The target is a DUF2218 domain-containing protein from Alphaproteobacteria, possibly a single domain of it: MSTIAAKVATPNGGKYVRQVCKHWSHKFEVEVEGDTGKVHFPSAVTTMAGDEEGIAIEITGEDKATLERLTEVVANHIDRFAFREGSLNYEWSWQ

The starting binder is a nanobody (VHH): QVQLQESGGGLVQPGGSLRLSCAASGTTRPLLRMGWYRQAPGKERELVASITVFGDTNYAESVEGRFTISRDNVKNTLYLQMNSLKPEDTAMYYCRDSVYESWGQGTQVTVSS

The predicted pose of the binder on its target:
């Protein structure tokens, strides 16, 4: 079981977390509490928390290669909602 | 960065109980995962238990059934209820946050007759 995490600076972190969780709720099991969300992918779970300073993201699963691919999936989906800001800066690190 | 302050450590007899607290300050963001770690003299720091903002828990095998981790998301406070304490539980106990990767200063737990 491995975890990869990122922090992303944005004044709209809460909004993006809610938008991305709503988007994924059409395909995956999603749990939401305030501006936090948990998304169950087939082989991993991602959790996100947003506020006016940014977004904290964790992706946890058994396969590191899958987690690395999921970092791109998560970042790309958040970026779609953050289109006015352009691409956000993600610094992924293994935990 | 977030500041973490542990409290509740002390000296107890084997079989006794303690409740540790960790107050987090310096952020309004919910901390995704918080955990208790411990370090005995001459040993590496080890995970004792962790809990997510959604209440998902993980325990070290050596403490499962005896320790209970919990949190108050409104207060941003982490707790560890330690029951049936053993001399092997003697250590400095640290609170950790996964979002900011911050550590508290620690609180000493000593289990001795």
């Amino acid at each position: 079981m491995s975890t990869i995490a990122a922090k992303v600076a944005t004044p709209n972190g809460g909004k993006y977390v809610r938008q991305v969780c709503k988007h994924w709720s059409h395909k995956f099991e999603v749990e939401v509490e305030g501006d936090t969300g948990k998304v169950h992918f087939p082989s991993a779970v991602t959790t996100m928390a947003g506020d006016e300073e940014g977004i904290a993201i964790e992706i946890t699963g058994e396969d590191k290669a899958t987690l690395e691919r999921l970092t791109e999936v998560v970042a790309n989906h958040i970026d779609r909602f953050a289109f006015r800001e352009g691409s956000l800066n993600y610094e992924w690190s293994w935990q | 960065q977030v500041q973490l302050q542990e409290s509740g450590g002390g000296l107890v007899q084997p079989g006794g109980s303690l409740r540790l607290s960790c107050a987090a300050s310096g952020t309004t963001r919910p901390l995704l995962r918080m955990g208790w770690y411990r370090q005995a003299p001459g040993k590496e720091r080890e995970l004792v238990a962790s809990i997510t903002v959604f209440g998902d828990t993980n325990y070290a095998e050596s403490v499962e059934g005896r320790f209970t981790i919990s949190r108050d998301n409104v207060k941003n406070t982490l707790y560890l209820q330690m029951n049936s304490l053993k001399p092997e539980d003697t250590a400095m106990y640290y609170c950790r946050d996964s979002v900011y990767e911050s550590w508290g200063q620690g609180t000493q737990v000593t289990v001795s007759s």

The site lies mostly on the target's β-strands, which present small residues (T36, T47, A49, A56) among charged ones (K7, E31, K38, D51, E58), with loop residues S93 and Q95 near the C-terminus. Numbering runs sequentially along each chain rather than by an antibody scheme. All structures and binding changes here are computed predictions, not measurements.

## Trial 1: F54→I + R96→N

The way I see it, F54→I + R96→N is a loss for predicted binding. The mutations remove an aromatic ring from CDR2 and a positive charge from CDR3. Neither the starting binder nor this variant docks convincingly, so contacts cannot explain the difference. The starting sequence remains the current lead.

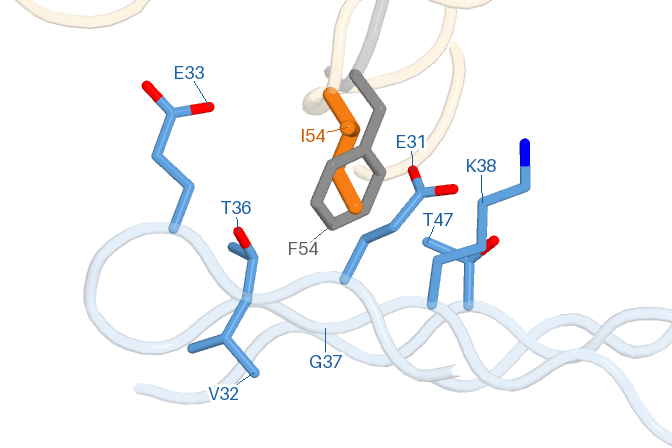
Binder F54→I beside target E31, T36, K38 and T47, with the old side chain in gray, the new one in orange and target residues in blue. Only one of the repeated predictions is pictured each time, with dashes for its possible hydrogen bonds; only those that persist from model to model count as bonds in the text.

## Trial 2: L32→V

Introducing L32→V into the binder raises its predicted affinity for the target. A defined pose emerges, with the CDR1 valine resting against target T47, A56 and E58. Valine is a carbon shorter than leucine and branches closer to the backbone, which may let the loop sit snugly on the strands. This variant becomes the current lead.

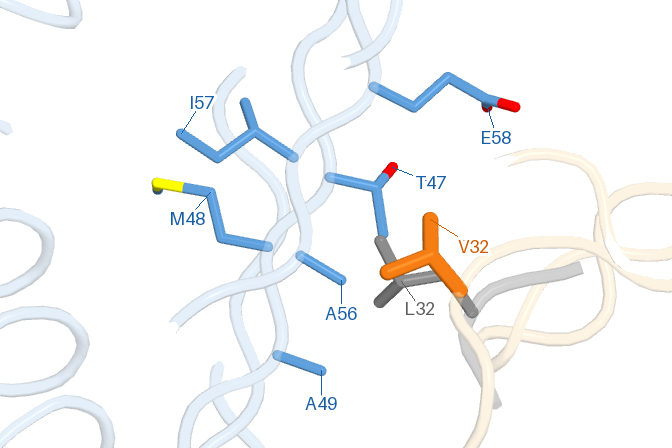
Binder L32→V with target T47, A49, A56 and E58.

## Trial 3: D56→E

The D56→E variant's affinity is estimated to be lower than that of the current lead. Binder D56, in CDR2, forms a salt bridge with target K38, whereas the variant has no reliable placement. Glutamate keeps the charge but adds a methylene, so I suspect the pairing depends on reach as well as charge. D56 stays.

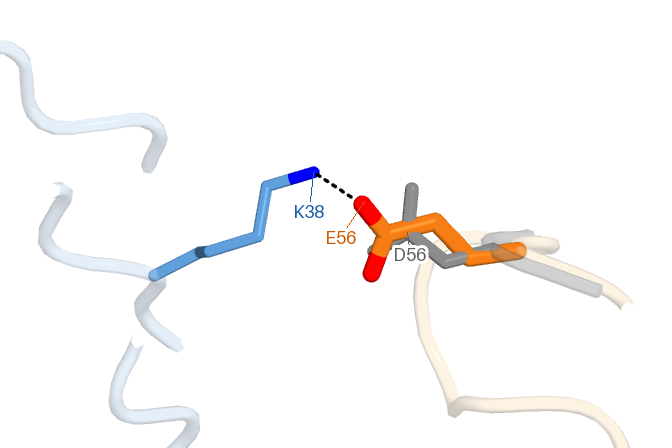
Binder D56→E next to target K38.

## Trial 4: P30→H

P30→H is predicted to leave the binder less able to bind the target. The CDR1 proline lies against target T36, while histidine only grazes T36 and A49. Over in CDR3, binder R96 also loses its hydrogen bond to target Q95. Proline restrains the backbone, and releasing that restraint may shift how the whole binder sits. The mutation is dropped.

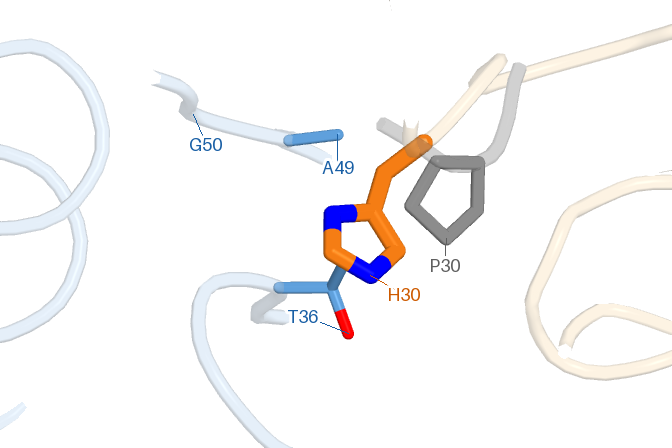
Binder P30→H near target T36, A49 and G50.

## Trial 5: R33→H

With R33→H, modelled binding comes out much weaker than for the current lead. The CDR1 arginine both lies along target E58 and forms a salt bridge with it, and the histidine variant cannot be docked with confidence. Histidine is shorter and mostly neutral, so it probably supplies neither the reach nor the charge. R33 is retained.

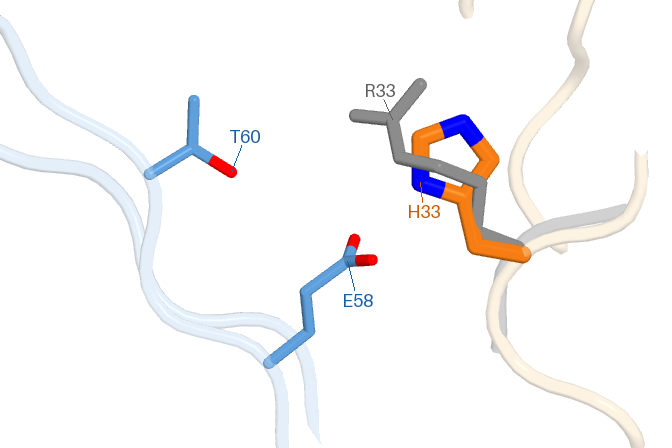
Binder R33→H with target E58 and T60.

## Trial 6: E101→T

As I read it, E101→T is a large loss for predicted binding. Binder E101, in CDR3, hydrogen-bonds to target S93 and Q95, and with threonine no dependable pose remains. Threonine can hydrogen-bond too, but its short side chain is unlikely to span the same distance to the target's tail. The current lead is unchanged.

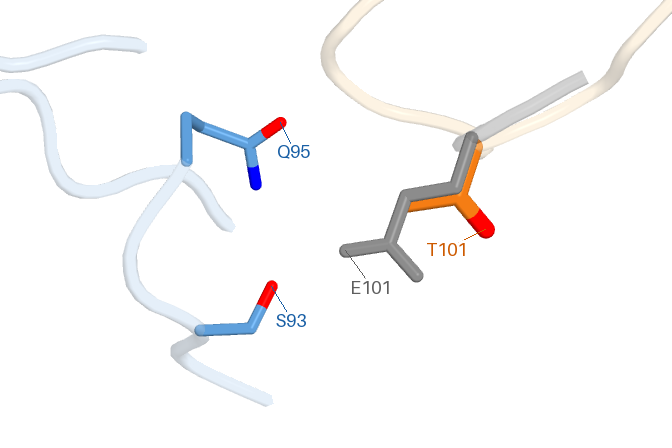
Binder E101→T beside target S93 and Q95.

## Trial 7: R96→Y + S98→D

Introducing R96→Y + S98→D sharply lowers predicted affinity. In the current lead's CDR3, R96 hydrogen-bonds to target Q95 and S98 just brushes target E58 and Q95. The variant's placement is uncertain. Tyrosine may fail to replace the arginine's bond, or aspartate may be repelled by E58, and this trial cannot separate the two. Neither mutation is kept.

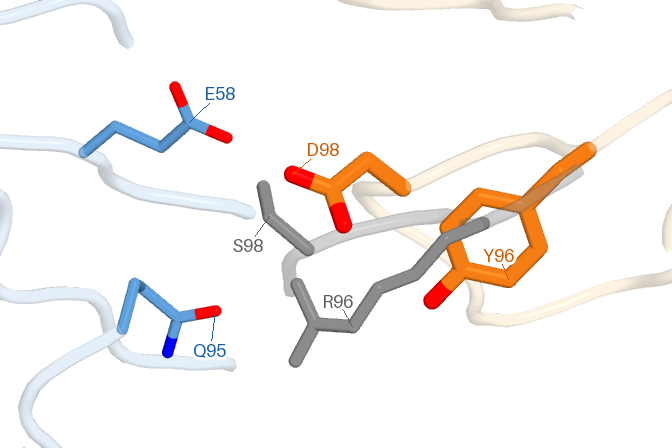
Binder R96→Y + S98→D with target E58 and Q95.

## Trial 8: F54→E

The F54→E variant's affinity is estimated to be far below that of the current lead. Binder F54 spreads across target E31, V32, T36, G37, K38 and T47, and with glutamate the model finds no convincing complex. A flat ring can cover backbone and the carbon portions of polar side chains, whereas a carboxylate is costly to bury, even near a lysine. F54 stays.

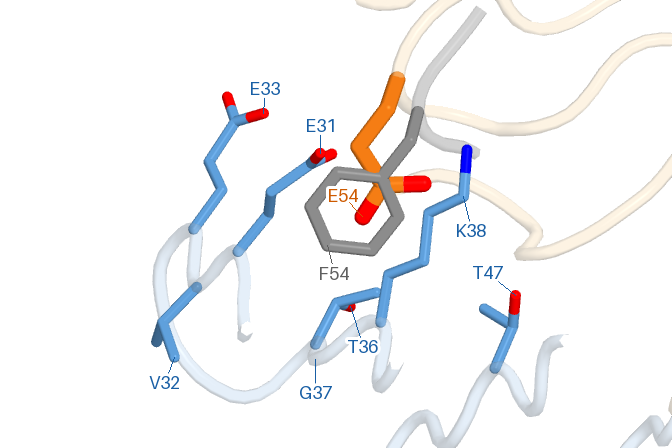
Binder F54→E over target E31, V32, T36, G37, K38 and T47.

## Trial 9: F54→N

F54→N is expected to leave the binder much less able to bind. The ring's broad contact with the target strands again gives way to an uncertain pose. Since asparagine is neutral, glutamate's charge is unlikely to be the whole story, and the shared problem seems to be the missing ring. This variant is also set aside.

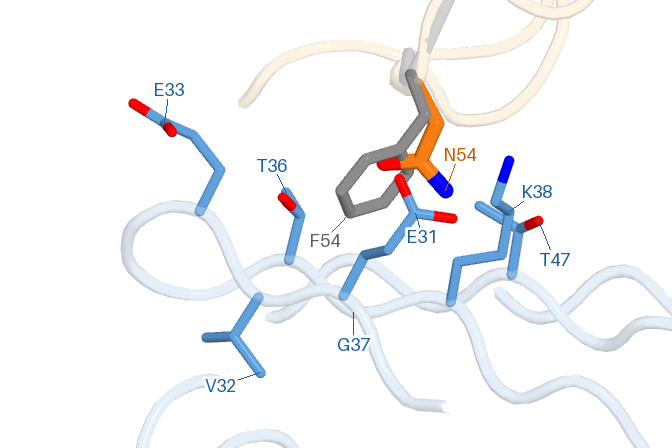
Binder F54→N, laid onto the earlier design's pose, with target E31, T36, K38 and T47.

## Trial 10: T27→V + Y100→E

With T27→V + Y100→E, computed binding comes out much stronger than for the current lead. In CDR3, Y100 rests against target K7, and glutamate keeps that contact while adding a salt bridge. In CDR1, position 27 only skims target D51 as either threonine or valine. Binder V32 also gains contact with target A49.

The new charge pair is the likeliest explanation, though the mutations arrive together and neither can be credited alone. Both are carried forward in the new current lead.

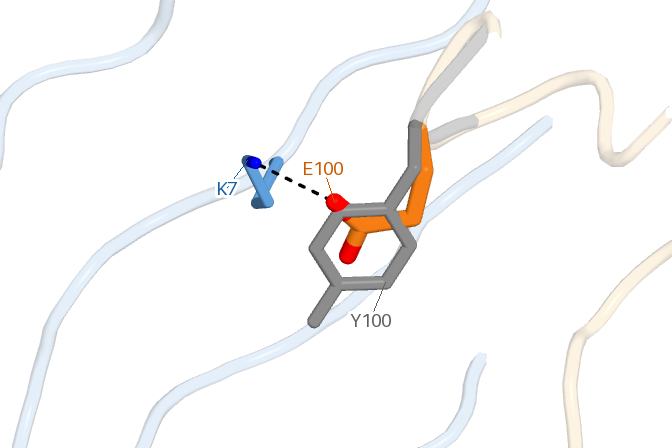
Binder Y100→E next to target K7.

## Trial 11: V32→W + S98→Q

To my eye, V32→W + S98→Q is a large loss for predicted binding. Binder V32 sits against target T47, A49, A56 and E58, and the backbone of binder S98 now hydrogen-bonds to target Q95. The variant has no trustworthy pose. Tryptophan may be too bulky for the valine's place, but glutamine could also disturb CDR3. Both are discarded.

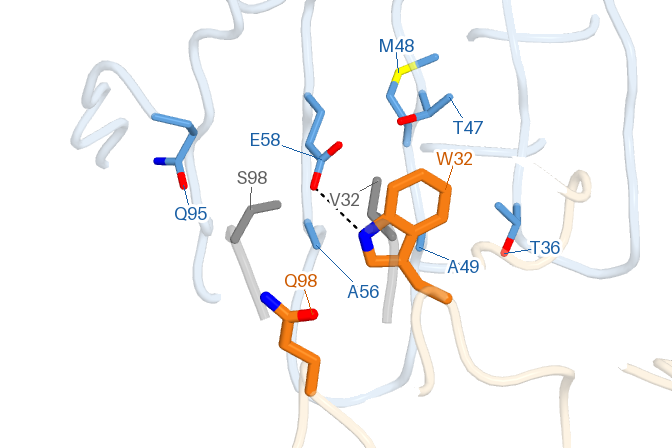
Binder V32→W + S98→Q with target T47, A49, A56, E58 and Q95.

## Trial 12: T28→G + F54→I

Introducing T28→G + F54→I greatly lowers predicted affinity, and the docking becomes uncertain. Glycine removes the CDR1 side chain that hydrogen-bonds to target D51 and may loosen the loop. Isoleucine is hydrophobic but lacks the flat face that F54 lays on the target. Either could contribute, and the current lead stands.

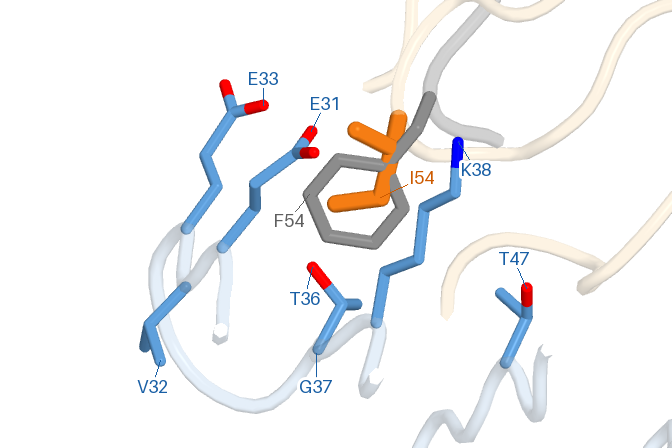
Binder F54→I over target E31, T36, G37, K38 and T47.

## Trial 13: F54→I + V99→M

The F54→I + V99→M variant's affinity is estimated to be far lower than that of the current lead. Binder V99, in CDR3, nestles against target K7 and A56, where a longer methionine might crowd the interface. With the ring also gone, no clear pose survives. Isoleucine at 54 keeps appearing in losing pairs, which is suggestive but does not isolate it. Neither mutation is adopted.

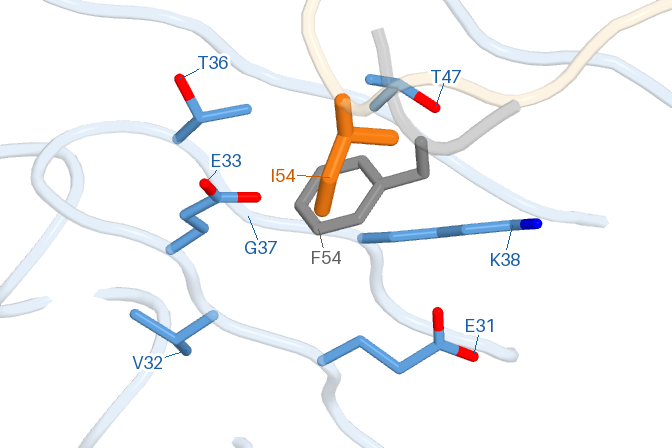
Binder F54→I beside target V32, T36, K38 and T47.

## Trial 14: V32→L

V32→L, which restores the starting residue, is predicted to leave the binder much less able to bind. Leucine touches the same target residues as valine and extends to M48 and I57, but binder R96 loses its hydrogen bond to target Q95. Wider contact need not mean better fit: I infer that the larger side chain nudges the binder out of position. V32 stays.

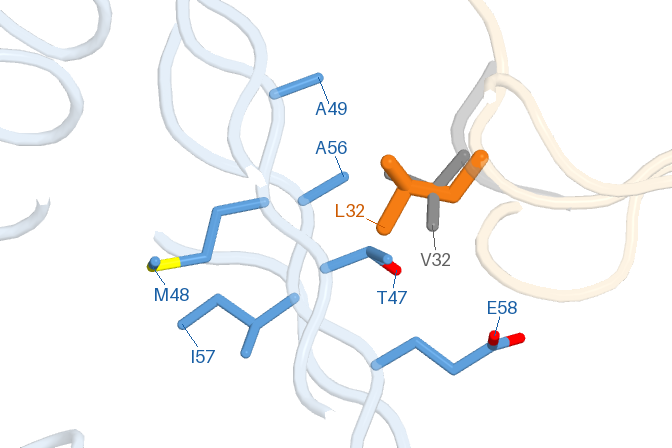
Binder V32→L with target T47, M48, A49, A56, I57 and E58.

## Trial 15: T28→L

With T28→L, modelled binding comes out about equal to the current lead. The threonine's hydrogen bond to target D51 becomes a glancing contact from leucine. That bond therefore looks dispensable, perhaps because binder R29 also engages D51 in the current lead. With no clear gain, T28 is kept.

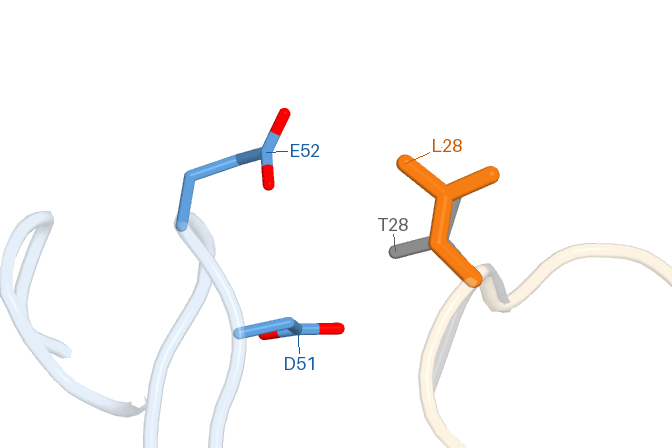
Binder T28→L near target D51 and E52.

## Trial 16: R33→W + F54→R

The way I see it, R33→W + F54→R is a large loss for predicted binding. Tryptophan cannot form R33's salt bridge with target E58, and arginine replaces the F54 ring with a flexible, charged side chain near target K38. The model no longer settles on a pose. Both positions have proved sensitive alone, so either mutation might suffice, and neither is kept.

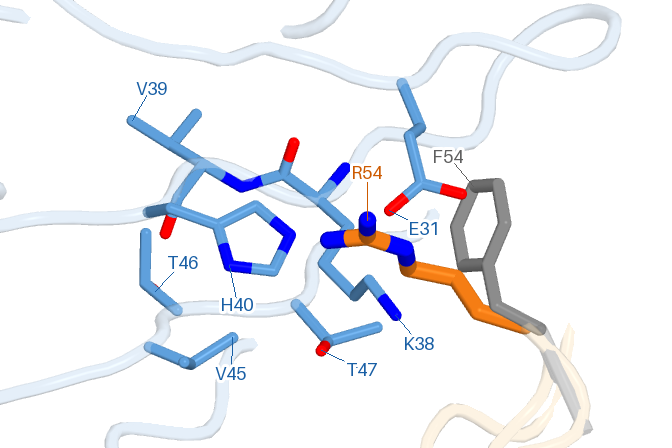
Binder F54→R, laid onto the earlier design's pose, with target E31, K38, H40 and T47.

## Trial 17: D56→A + R96→K

Introducing D56→A + R96→K steeply lowers predicted affinity and leaves the placement unresolved. Alanine cannot make the salt bridge to target K38. Lysine keeps R96's charge but lacks its guanidinium group, and may not reproduce the hydrogen bond to target Q95. Their separate effects are unknown, and the current lead holds.

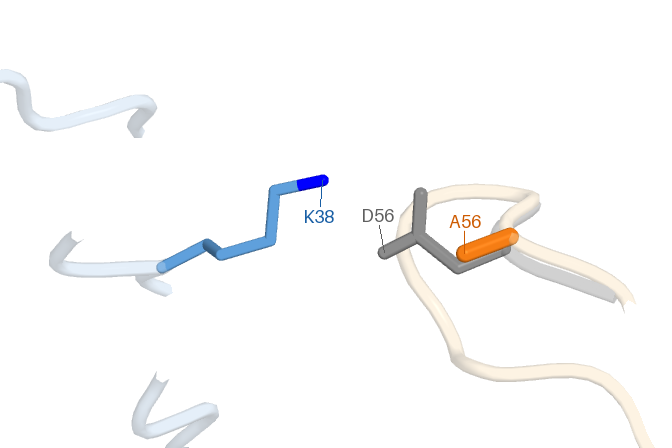
Binder D56→A, laid onto the earlier design's pose, next to target K38.

## Trial 18: V27→S

The V27→S variant's affinity is estimated to be close to that of the current lead. Valine only brushes target D51, and serine makes no consistent contact. This tolerance supports, without proving, the idea that Y100→E drives the gain in trial 10. V27 stays.

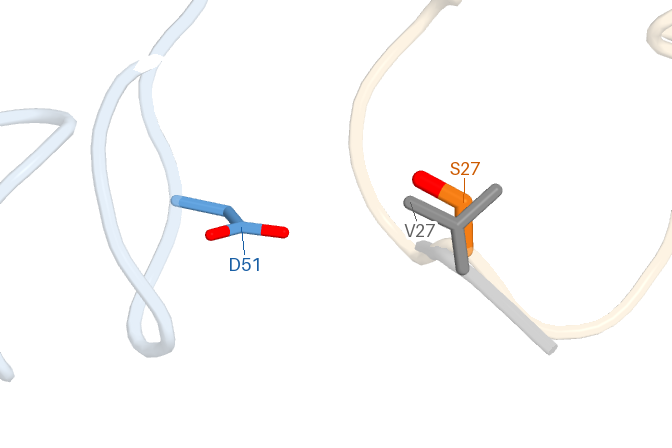
Binder V27→S near target D51.

## What the target asks of a binder

The best design carries T27→V + L32→V + Y100→E. It is predicted to bind much better than the starting nanobody, although confidence in its interface is only moderate.

Its sequence is: QVQLQESGGGLVQPGGSLRLSCAASGVTRPLVRMGWYRQAPGKERELVASITVFGDTNYAESVEGRFTISRDNVKNTLYLQMNSLKPEDTAMYYCRDSVEESWGQGTQVTVSS

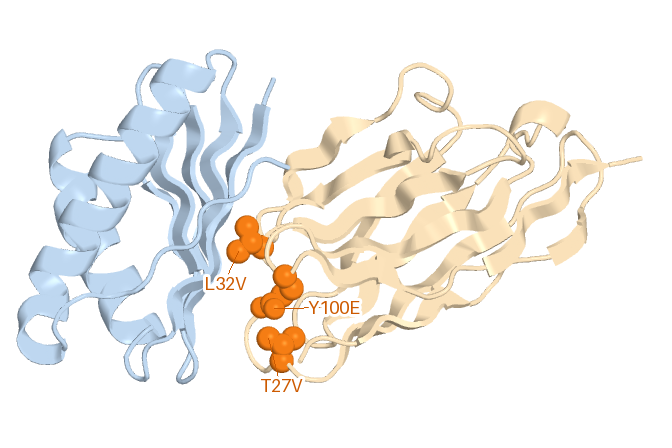
The whole final complex, with the target in pale blue, the binder in pale orange and the side chains that differ from the start as orange spheres.

The predictions favor close-fitting nonpolar contacts on the strands. Binder position 32 does best with a compact valine against target T47, A49, A56 and E58, and position 54 with phenylalanine across the patch around target T36, G37 and K38. Binder P30 is preferred against target T36, and V99 contacts target K7 and A56, though it is never changed alone.

Around these, the predictions favor complementary charges of suitable length: binder R33 for target E58, D56 for target K38 and, probably, E100 for target K7. Binder R29 pairs with target D51 but is untested. At the target's tail, binder E101 bonds to S93 and Q95, while R96 and the S98 backbone also hold Q95, although those two are only varied alongside other mutations.

The changes to avoid, on these predictions, are added bulk at binder position 32, loss of the ring at 54 or the proline at 30, shorter side chains at 33 or 101, and even a conservative lengthening at 56. Positions 27 and 28 appear to offer the most freedom.